Scientist: The target is Replication factor A protein 3 from Mucorales, possibly just one domain of it: MDKPTPRINSSLREKYIGQTVRVIGKLVSLSGDTAVLESTDNGQILVHVNGESRWGTDYIEVIGQVEPDFTLKEFKTTNLGNDFS

The starting minibinder is: GKKLYKIRVVELLQLKNGKPEMRKKDMYVVGTKKEIVKELVKKYKKKAKRLLKDKGDRLTLWILMKDENGKRSQEVYEFRLDKNGNIVVERQQ

Co-folded model of the target and the binder:
């Protein structure tokens, strides 16, 4: 019920299992229903992609649920651009 | 104990030119998690050695497992070649 949605990096996933989170990162690869995102701590996160999402830039914000296996179930993606810093 | 596992293996091959290639394989395997993972890693050592001698720089492997009760787990391994051409395997998660 809480607002706001916490922003986490790869190392924090363990603390947020079952919760909806925000992750900002660089898109490493996207293929079908699976993406790999490099978060701000340089950890790679495997993301189960929502079929409605549009991944159009190098830097992405993903809103999704942290799964018990530390993957991320994506609900929404926001393209942040190719020159995010 | 032995269980039926639904397994997805996600292969991320990062080429020497920096380009990524992703492949996914699904399977059902009966066994213990430890033995299944051990056999998968052993199989992928051979595959990684071929790929990394050709065009690959490193191979990252996500082993996603779901048992018959719906319990999910992940193990992540990275494969590289050392300076002598020998395979190096490191568990990441």
């Amino acid at each position: 019920m809480d607002k706001p949605t916490p922003r986490i990096n790869s190392s924090l996933r363990e603390k947020y299992i079952g919760q909806t989170v925000r992750v900002i990162g660089k898109l490493v690869s996207l293929s079908g229903d699976t993406a790999v995102l490099e978060s701000t701590d340089n950890g790679q996160i495997l993301v189960h992609v929502n079929g409605e999402s549009r991944w159009g830039t190098d830097y992405i914000e993903v809103i999704g649920q942290v799964e018990p296996d530390f993957t991320l179930k994506e609900f929404k993606t926001t393209n942040l651009g190719n020159d995010f810093s | 104990g032995k269980k039926l596992y639904k397994i997805r293996v996600v292969e991320l091959l990062q080429l020497k030119n920096g380009k990524p290639e992703m492949r996914k394989k699904d399977m059902y395997v009966v066994g213990t998690k430890k033995e299944i993972v051990k056999e998968l890693v052993k199989k992928y050592k051979k595959k990684a050695k071929r790929l990394l001698k050709d065009k690959g720089d490193r191979l990252t492997l996500w082993i996603l497992m779901k048992d018959e009760n719906g319990k999910r787990s992940q193990e992540v391994y990275e494969f590289r070649l050392d300076k002598n051409g020998n395979i190096v395997v490191e568990r990441q998660q």

Colleague: Every structure and binding change here comes from a prediction, not from a lab measurement.

Scientist: The first design has R8->P and W62->F. The binder's R8 forms a salt bridge with the target's D33, and W62 rests on the target's V36 and L46. Does the pair make it a weaker binder?

Colleague: No, a stronger one is predicted, so both substitutions carry forward. P8 has no steady contact, while F62 keeps V36 and L46 and adds the target's Q44. The pose shifts, bringing the binder's L12, M22 and K24 against the target's V28, L30 and T34, respectively. The smaller ring may settle better, though this design doesn't separate the substitutions.

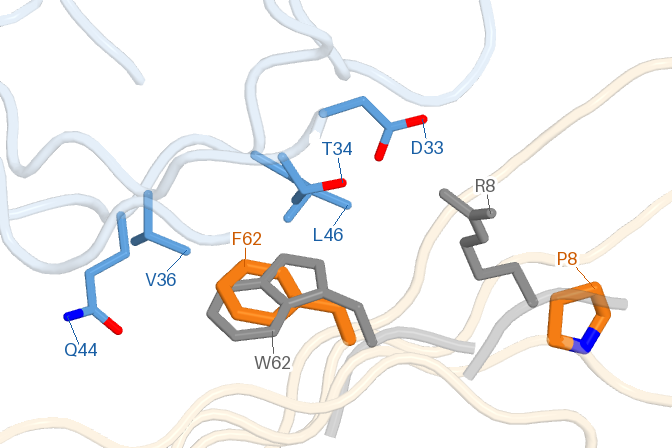
W62->F and R8->P near the target's D33, V36, Q44 and L46, with old side chains gray, new ones orange and target residues blue. Throughout, dashed lines are the polar contacts of just the one model drawn; the text follows the consensus of the predictions, so the two can differ.

Scientist: The binder's S73 grazes the target's P68 and D69, and Q74 lies against D69. What happens to affinity with S73->D and Q74->E?

Colleague: Predicted affinity falls sharply, and no reliable pose emerges. Two new negative charges beside the acidic D69 plausibly repel it.

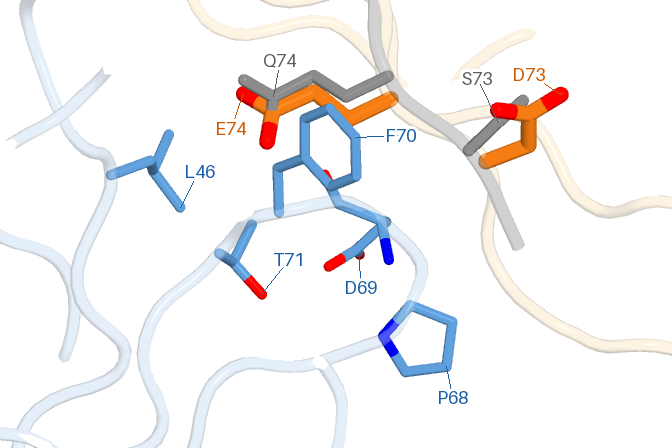
Q74->E and S73->D near the target's P68, D69 and F70.

Scientist: Neither Y28 nor E78 of the binder touches the target steadily. Could Y28->T with E78->H cost it some grip?

Colleague: No, the modelled grip tightens, making this the best design so far. T28 still has no steady contact, but H78 meets the target's Q44. The binder's Q14 gains the target's V28, and Q92 reaches G43 and the backbone of Q44, while P20 loses the target's S29 and M22 loses L30. Wider contact around Q44 may explain the gain, but neither substitution is isolated.

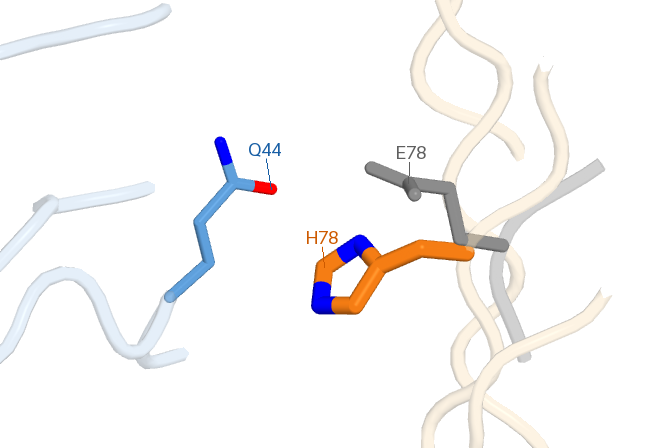
E78->H beside the target's Q44.

Scientist: The binder's K24 pairs with the target's D33 and hydrogen-bonds to T34, and F62 covers V36, Q44 and L46. Tell me if K24->P with F62->Y compromises binding.

Colleague: Yes, severely in the prediction, which finds no dependable pose. Proline cannot supply lysine's charge and tends to disrupt strands, while tyrosine brings a hydroxyl to a largely nonpolar patch. Either could be responsible.

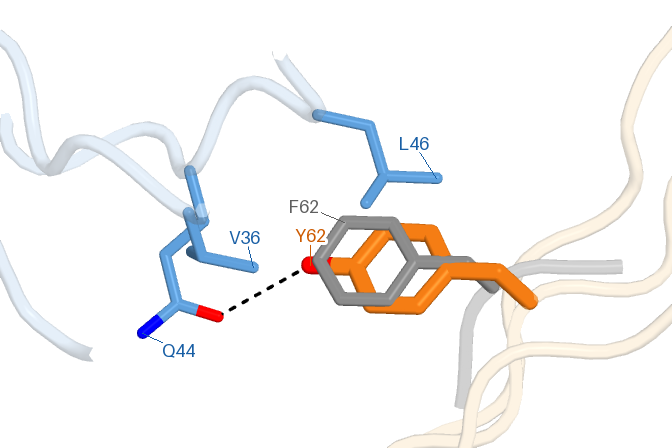
F62->Y with the target's V36, Q44 and L46.

Scientist: The binder's M22 spans the target's S29, S31, T34 and A35, and Q74 hydrogen-bonds to the backbone of D69. In your opinion, do M22->R and Q74->E push affinity up or down?

Colleague: Far down, by the prediction, with the placement uncertain. Arginine may suit methionine's uncharged patch poorly, and glutamate again puts negative charge beside D69.

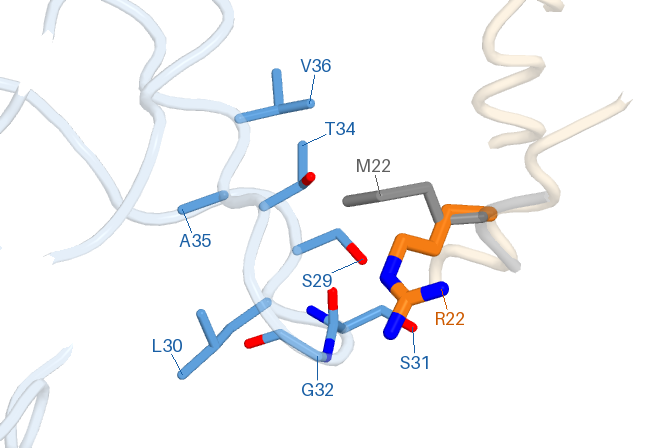
M22->R laid onto the earlier design's pose, with the target's S29, S31, T34 and A35.

Scientist: The binder's Q14 touches the target's V28 and hydrogen-bonds to Q44. Does Q14->F compromise binding relative to the best design so far?

Colleague: Yes, predicted binding is far worse, with no convincing pose. This substitution comes alone, so the loss belongs to it. Phenylalanine cannot make that hydrogen bond, and its ring may be too bulky here.

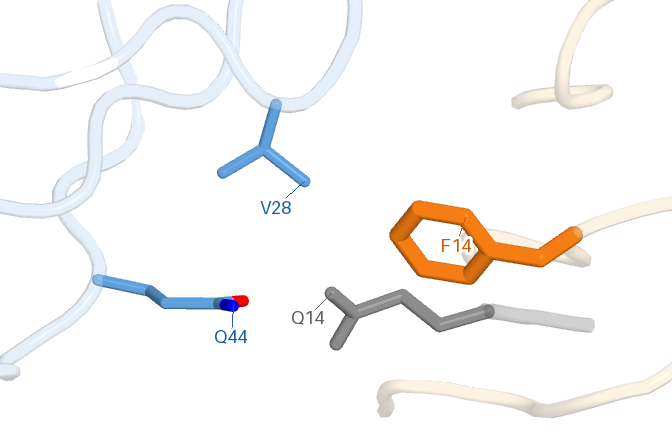
Q14->F with the target's V28 and Q44.

Scientist: The binder's K24 and R72 form salt bridges with the target's D33 and E67, respectively, and R72 also leans on D69. Do K24->D and R72->A weaken binding?

Colleague: Yes, it is predicted to be much weaker, and the pose is unresolved. Aspartate would face a like charge at D33, and alanine is too short and uncharged to pair with E67. Both probably matter.

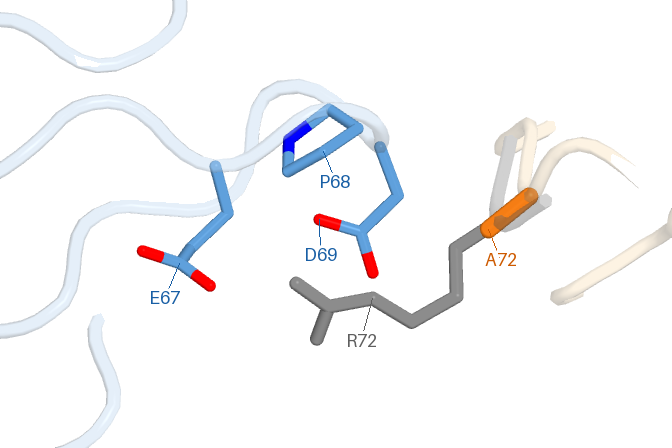
R72->A laid onto the earlier design's pose, with the target's E67, P68 and D69.

Scientist: What happens to affinity with only R72->K, replacing that partner of E67 and D69?

Colleague: Computed affinity holds about steady, and the substitution isn't kept. K72 stays against D69 without the E67 salt bridge, and the binder's P20 picks up the target's V28. That particular bridge seems dispensable, perhaps because a positive charge remains near the acidic residues.

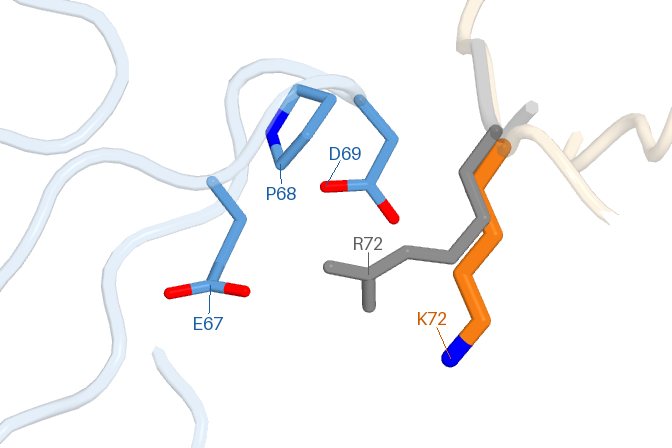
R72->K with the target's E67, P68 and D69.

Scientist: The binder's Q74 bonds to the backbone of the target's D69, while R91 has no steady contact. Could Q74->A with R91->K loosen the grip?

Colleague: Yes, the modelled grip loosens. A74 still touches D69 but loses the hydrogen bond, and K91 stays clear of the target. The missing bond is the likelier cause, though the two aren't separated.

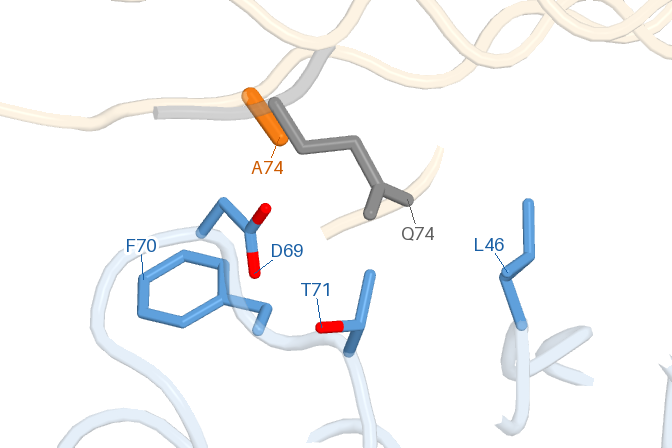
Q74->A with the target's L46, D69, F70 and T71.

Scientist: The binder's R58 only brushes the target's Q44, and F62 sits on V36, Q44 and L46. Tell me whether R58->E with F62->Y compromises binding.

Colleague: Yes, badly, according to a prediction that settles on no clear pose. Both designs with Y62 fare very poorly, which suggests its hydroxyl is unwelcome, but each includes another substitution.

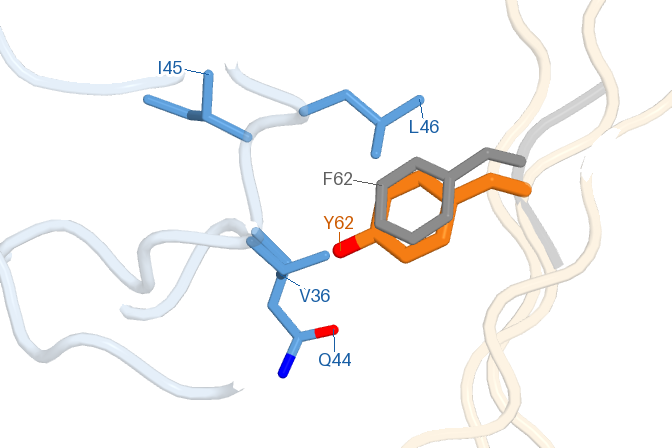
F62->Y laid onto the earlier design's pose, with the target's V36, Q44 and L46.

Scientist: The binder's V10 rests against the target's L46. Would you say V10->I moves affinity up or down?

Colleague: Neither direction, the prediction suggests, so valine stays. I10 touches the same L46. Both side chains are branched and nonpolar, and the extra carbon apparently adds little.

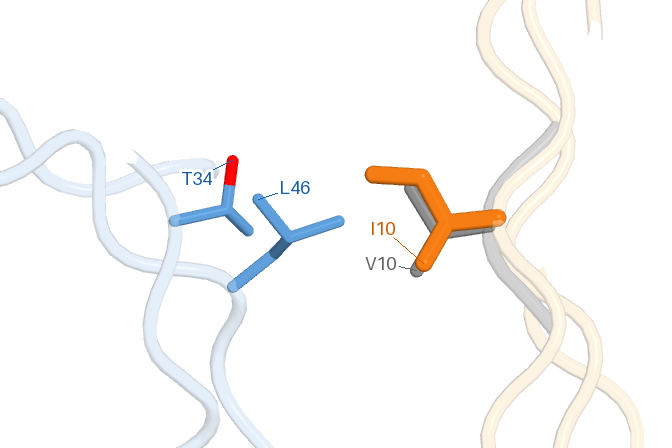
V10->I with the target's T34 and L46.

Scientist: The binder's L12 contacts the target's V28 and V36, and R72 pairs with E67. Do L12->M and R72->L compromise binding compared with the best design so far?

Colleague: Yes, a large loss is predicted, without a trustworthy pose. Leucine removes the positive charge near E67 and D69, and methionine may fit the valines less well. Their shares are unclear.

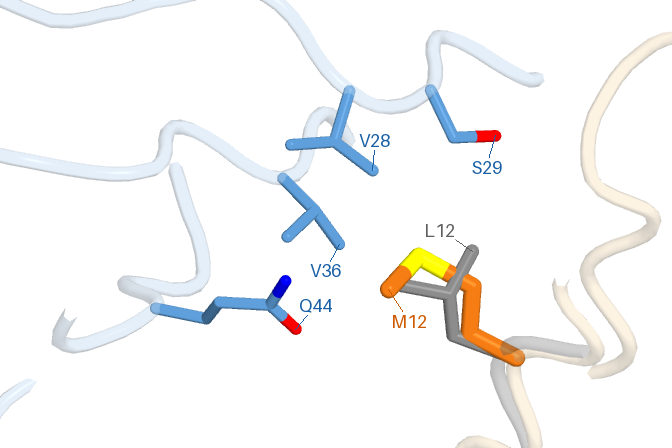
L12->M with the target's V28, S29, V36 and Q44.

Scientist: The binder's L64 nestles against the target's L46, and R72 faces E67 and D69. Do L64->Q and R72->I make a weaker binder?

Colleague: Yes, a much weaker one is predicted. Q64 only skims L46, D69 and T71, while I72 touches D69 with no salt bridge. The pair seems to mismatch both sites, offering a polar group to a leucine and a greasy one to acids.

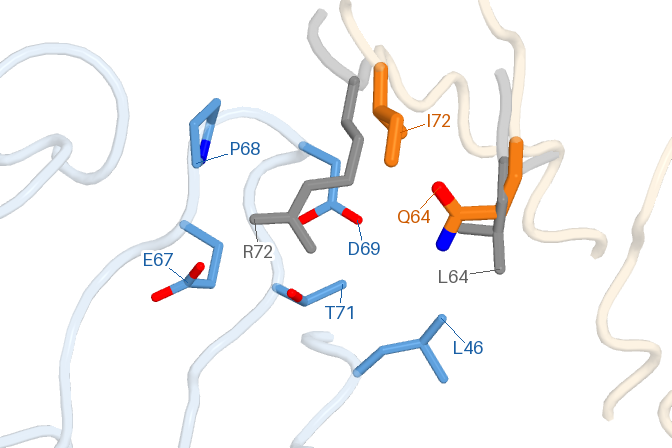
R72->I and L64->Q with the target's L46, E67, D69 and T71.

Scientist: The binder's L12 lies on the target's V28 and V36, and P20 is lightly in touch with V28 and S29. What do L12->F and P20->R do to affinity?

Colleague: Predicted affinity drops steeply, and the binder has no secure placement. Both replacements are larger and may crowd the surface around V28.

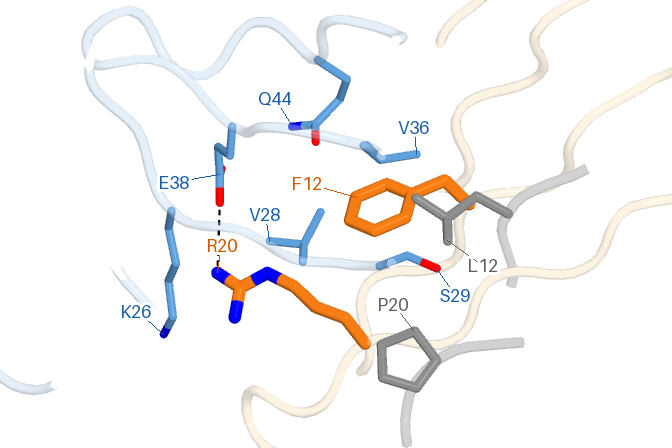
L12->F and P20->R with the target's V28, S29 and V36.

Scientist: The binder's M22 covers the target's S29, S31, T34 and A35, and R72 bridges to E67. Could M22->N with R72->N cost some grip?

Colleague: Yes, the modelled grip loosens greatly, leaving the pose in doubt. Asparagine offers neither methionine's long nonpolar surface nor arginine's charge, so either loss could contribute.

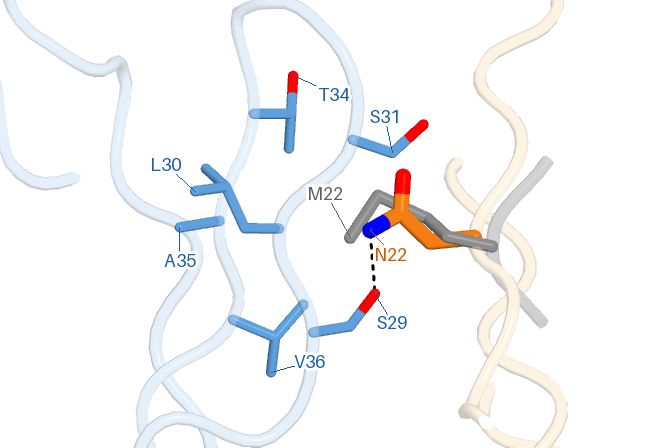
M22->N with the target's S29, S31, T34 and A35.

Scientist: The binder's P8 makes no steady contact. Tell me if P8->R, restoring the starting residue, compromises binding.

Colleague: It doesn't; it strengthens predicted binding, and this becomes the best design so far. R8 only grazes the target's D33, but the binder's K24 gains a hydrogen bond to the backbone of the target's S31. Removing proline may let the strand sit better, and the charge may help near D33. It also suggests that F62 drove the first design's gain.

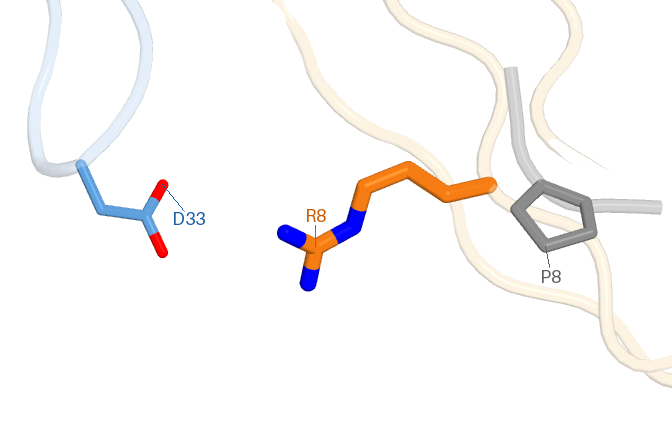
P8->R beside the target's D33.

Scientist: The binder's L12 now rests on the target's V36. Do you think L12->M alone pushes affinity up or down?

Colleague: Down, in the prediction. M12 reaches V28 and S29 as well as V36, and the binder's Q92 adds contact with the target's Q44, but Q14 loses its hydrogen bond to Q44. Broader contact apparently fails to offset that loss.

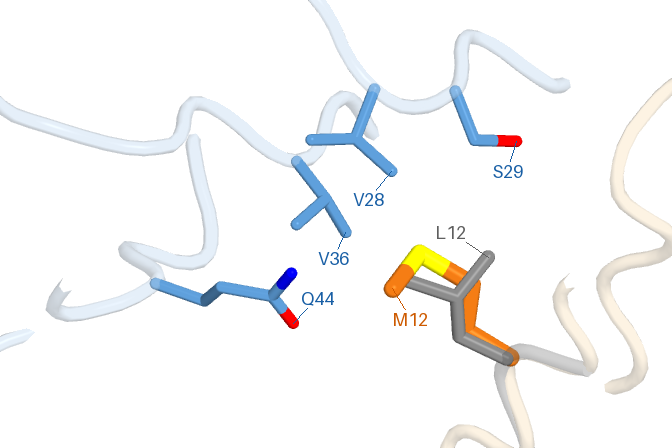
L12->M with the target's V28, S29, V36 and Q44.

Scientist: Which design comes out best overall?

Colleague: The one with R8 restored, carrying Y28->T, W62->F and E78->H. It has a confidently modelled interface and is predicted to bind far better than the start: GKKLYKIRVVELLQLKNGKPEMRKKDMTVVGTKKEIVKELVKKYKKKAKRLLKDKGDRLTLFILMKDENGKRSQEVYHFRLDKNGNIVVERQQ

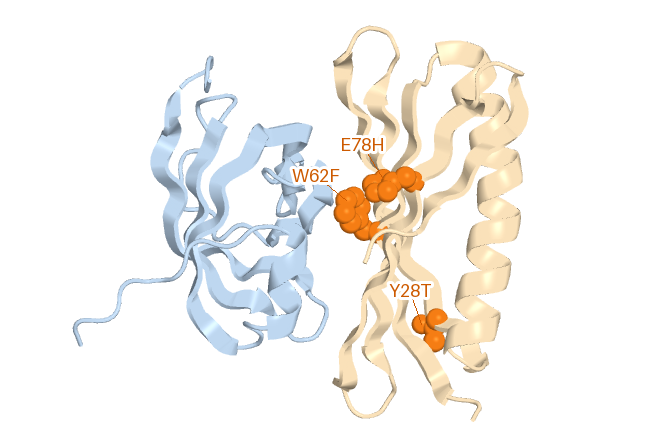
The whole final complex, with the target pale blue, the binder pale orange and side chains that differ from the start as orange spheres.

Scientist: So what does this target want from a binder?

Colleague: The predictions favor nonpolar side chains over the target's V36 and L46: valine or isoleucine at binder position 10, leucine at 12 and 64, and phenylalanine at 62. Beside these, the binder's M22 covers the target's S29, S31 and T34. Around the target's Q44, they favor polar partners: the binder's Q14, T60, H78 and Q92.

The acidic edges appear to want positive charge, with the binder's K24 and R8 near the target's D33, and arginine or lysine at 72 near E67 and D69. The binder's Q74 adds a hydrogen bond to the backbone of D69.

Taken singly, proline at 8, methionine at 12 and phenylalanine at 14 are disfavored. Paired substitutions argue, less certainly, against acids at 24, 73 or 74, an uncharged residue at 72, tyrosine at 62, polar replacements at 22 or 64, and extra bulk at 12 and 20.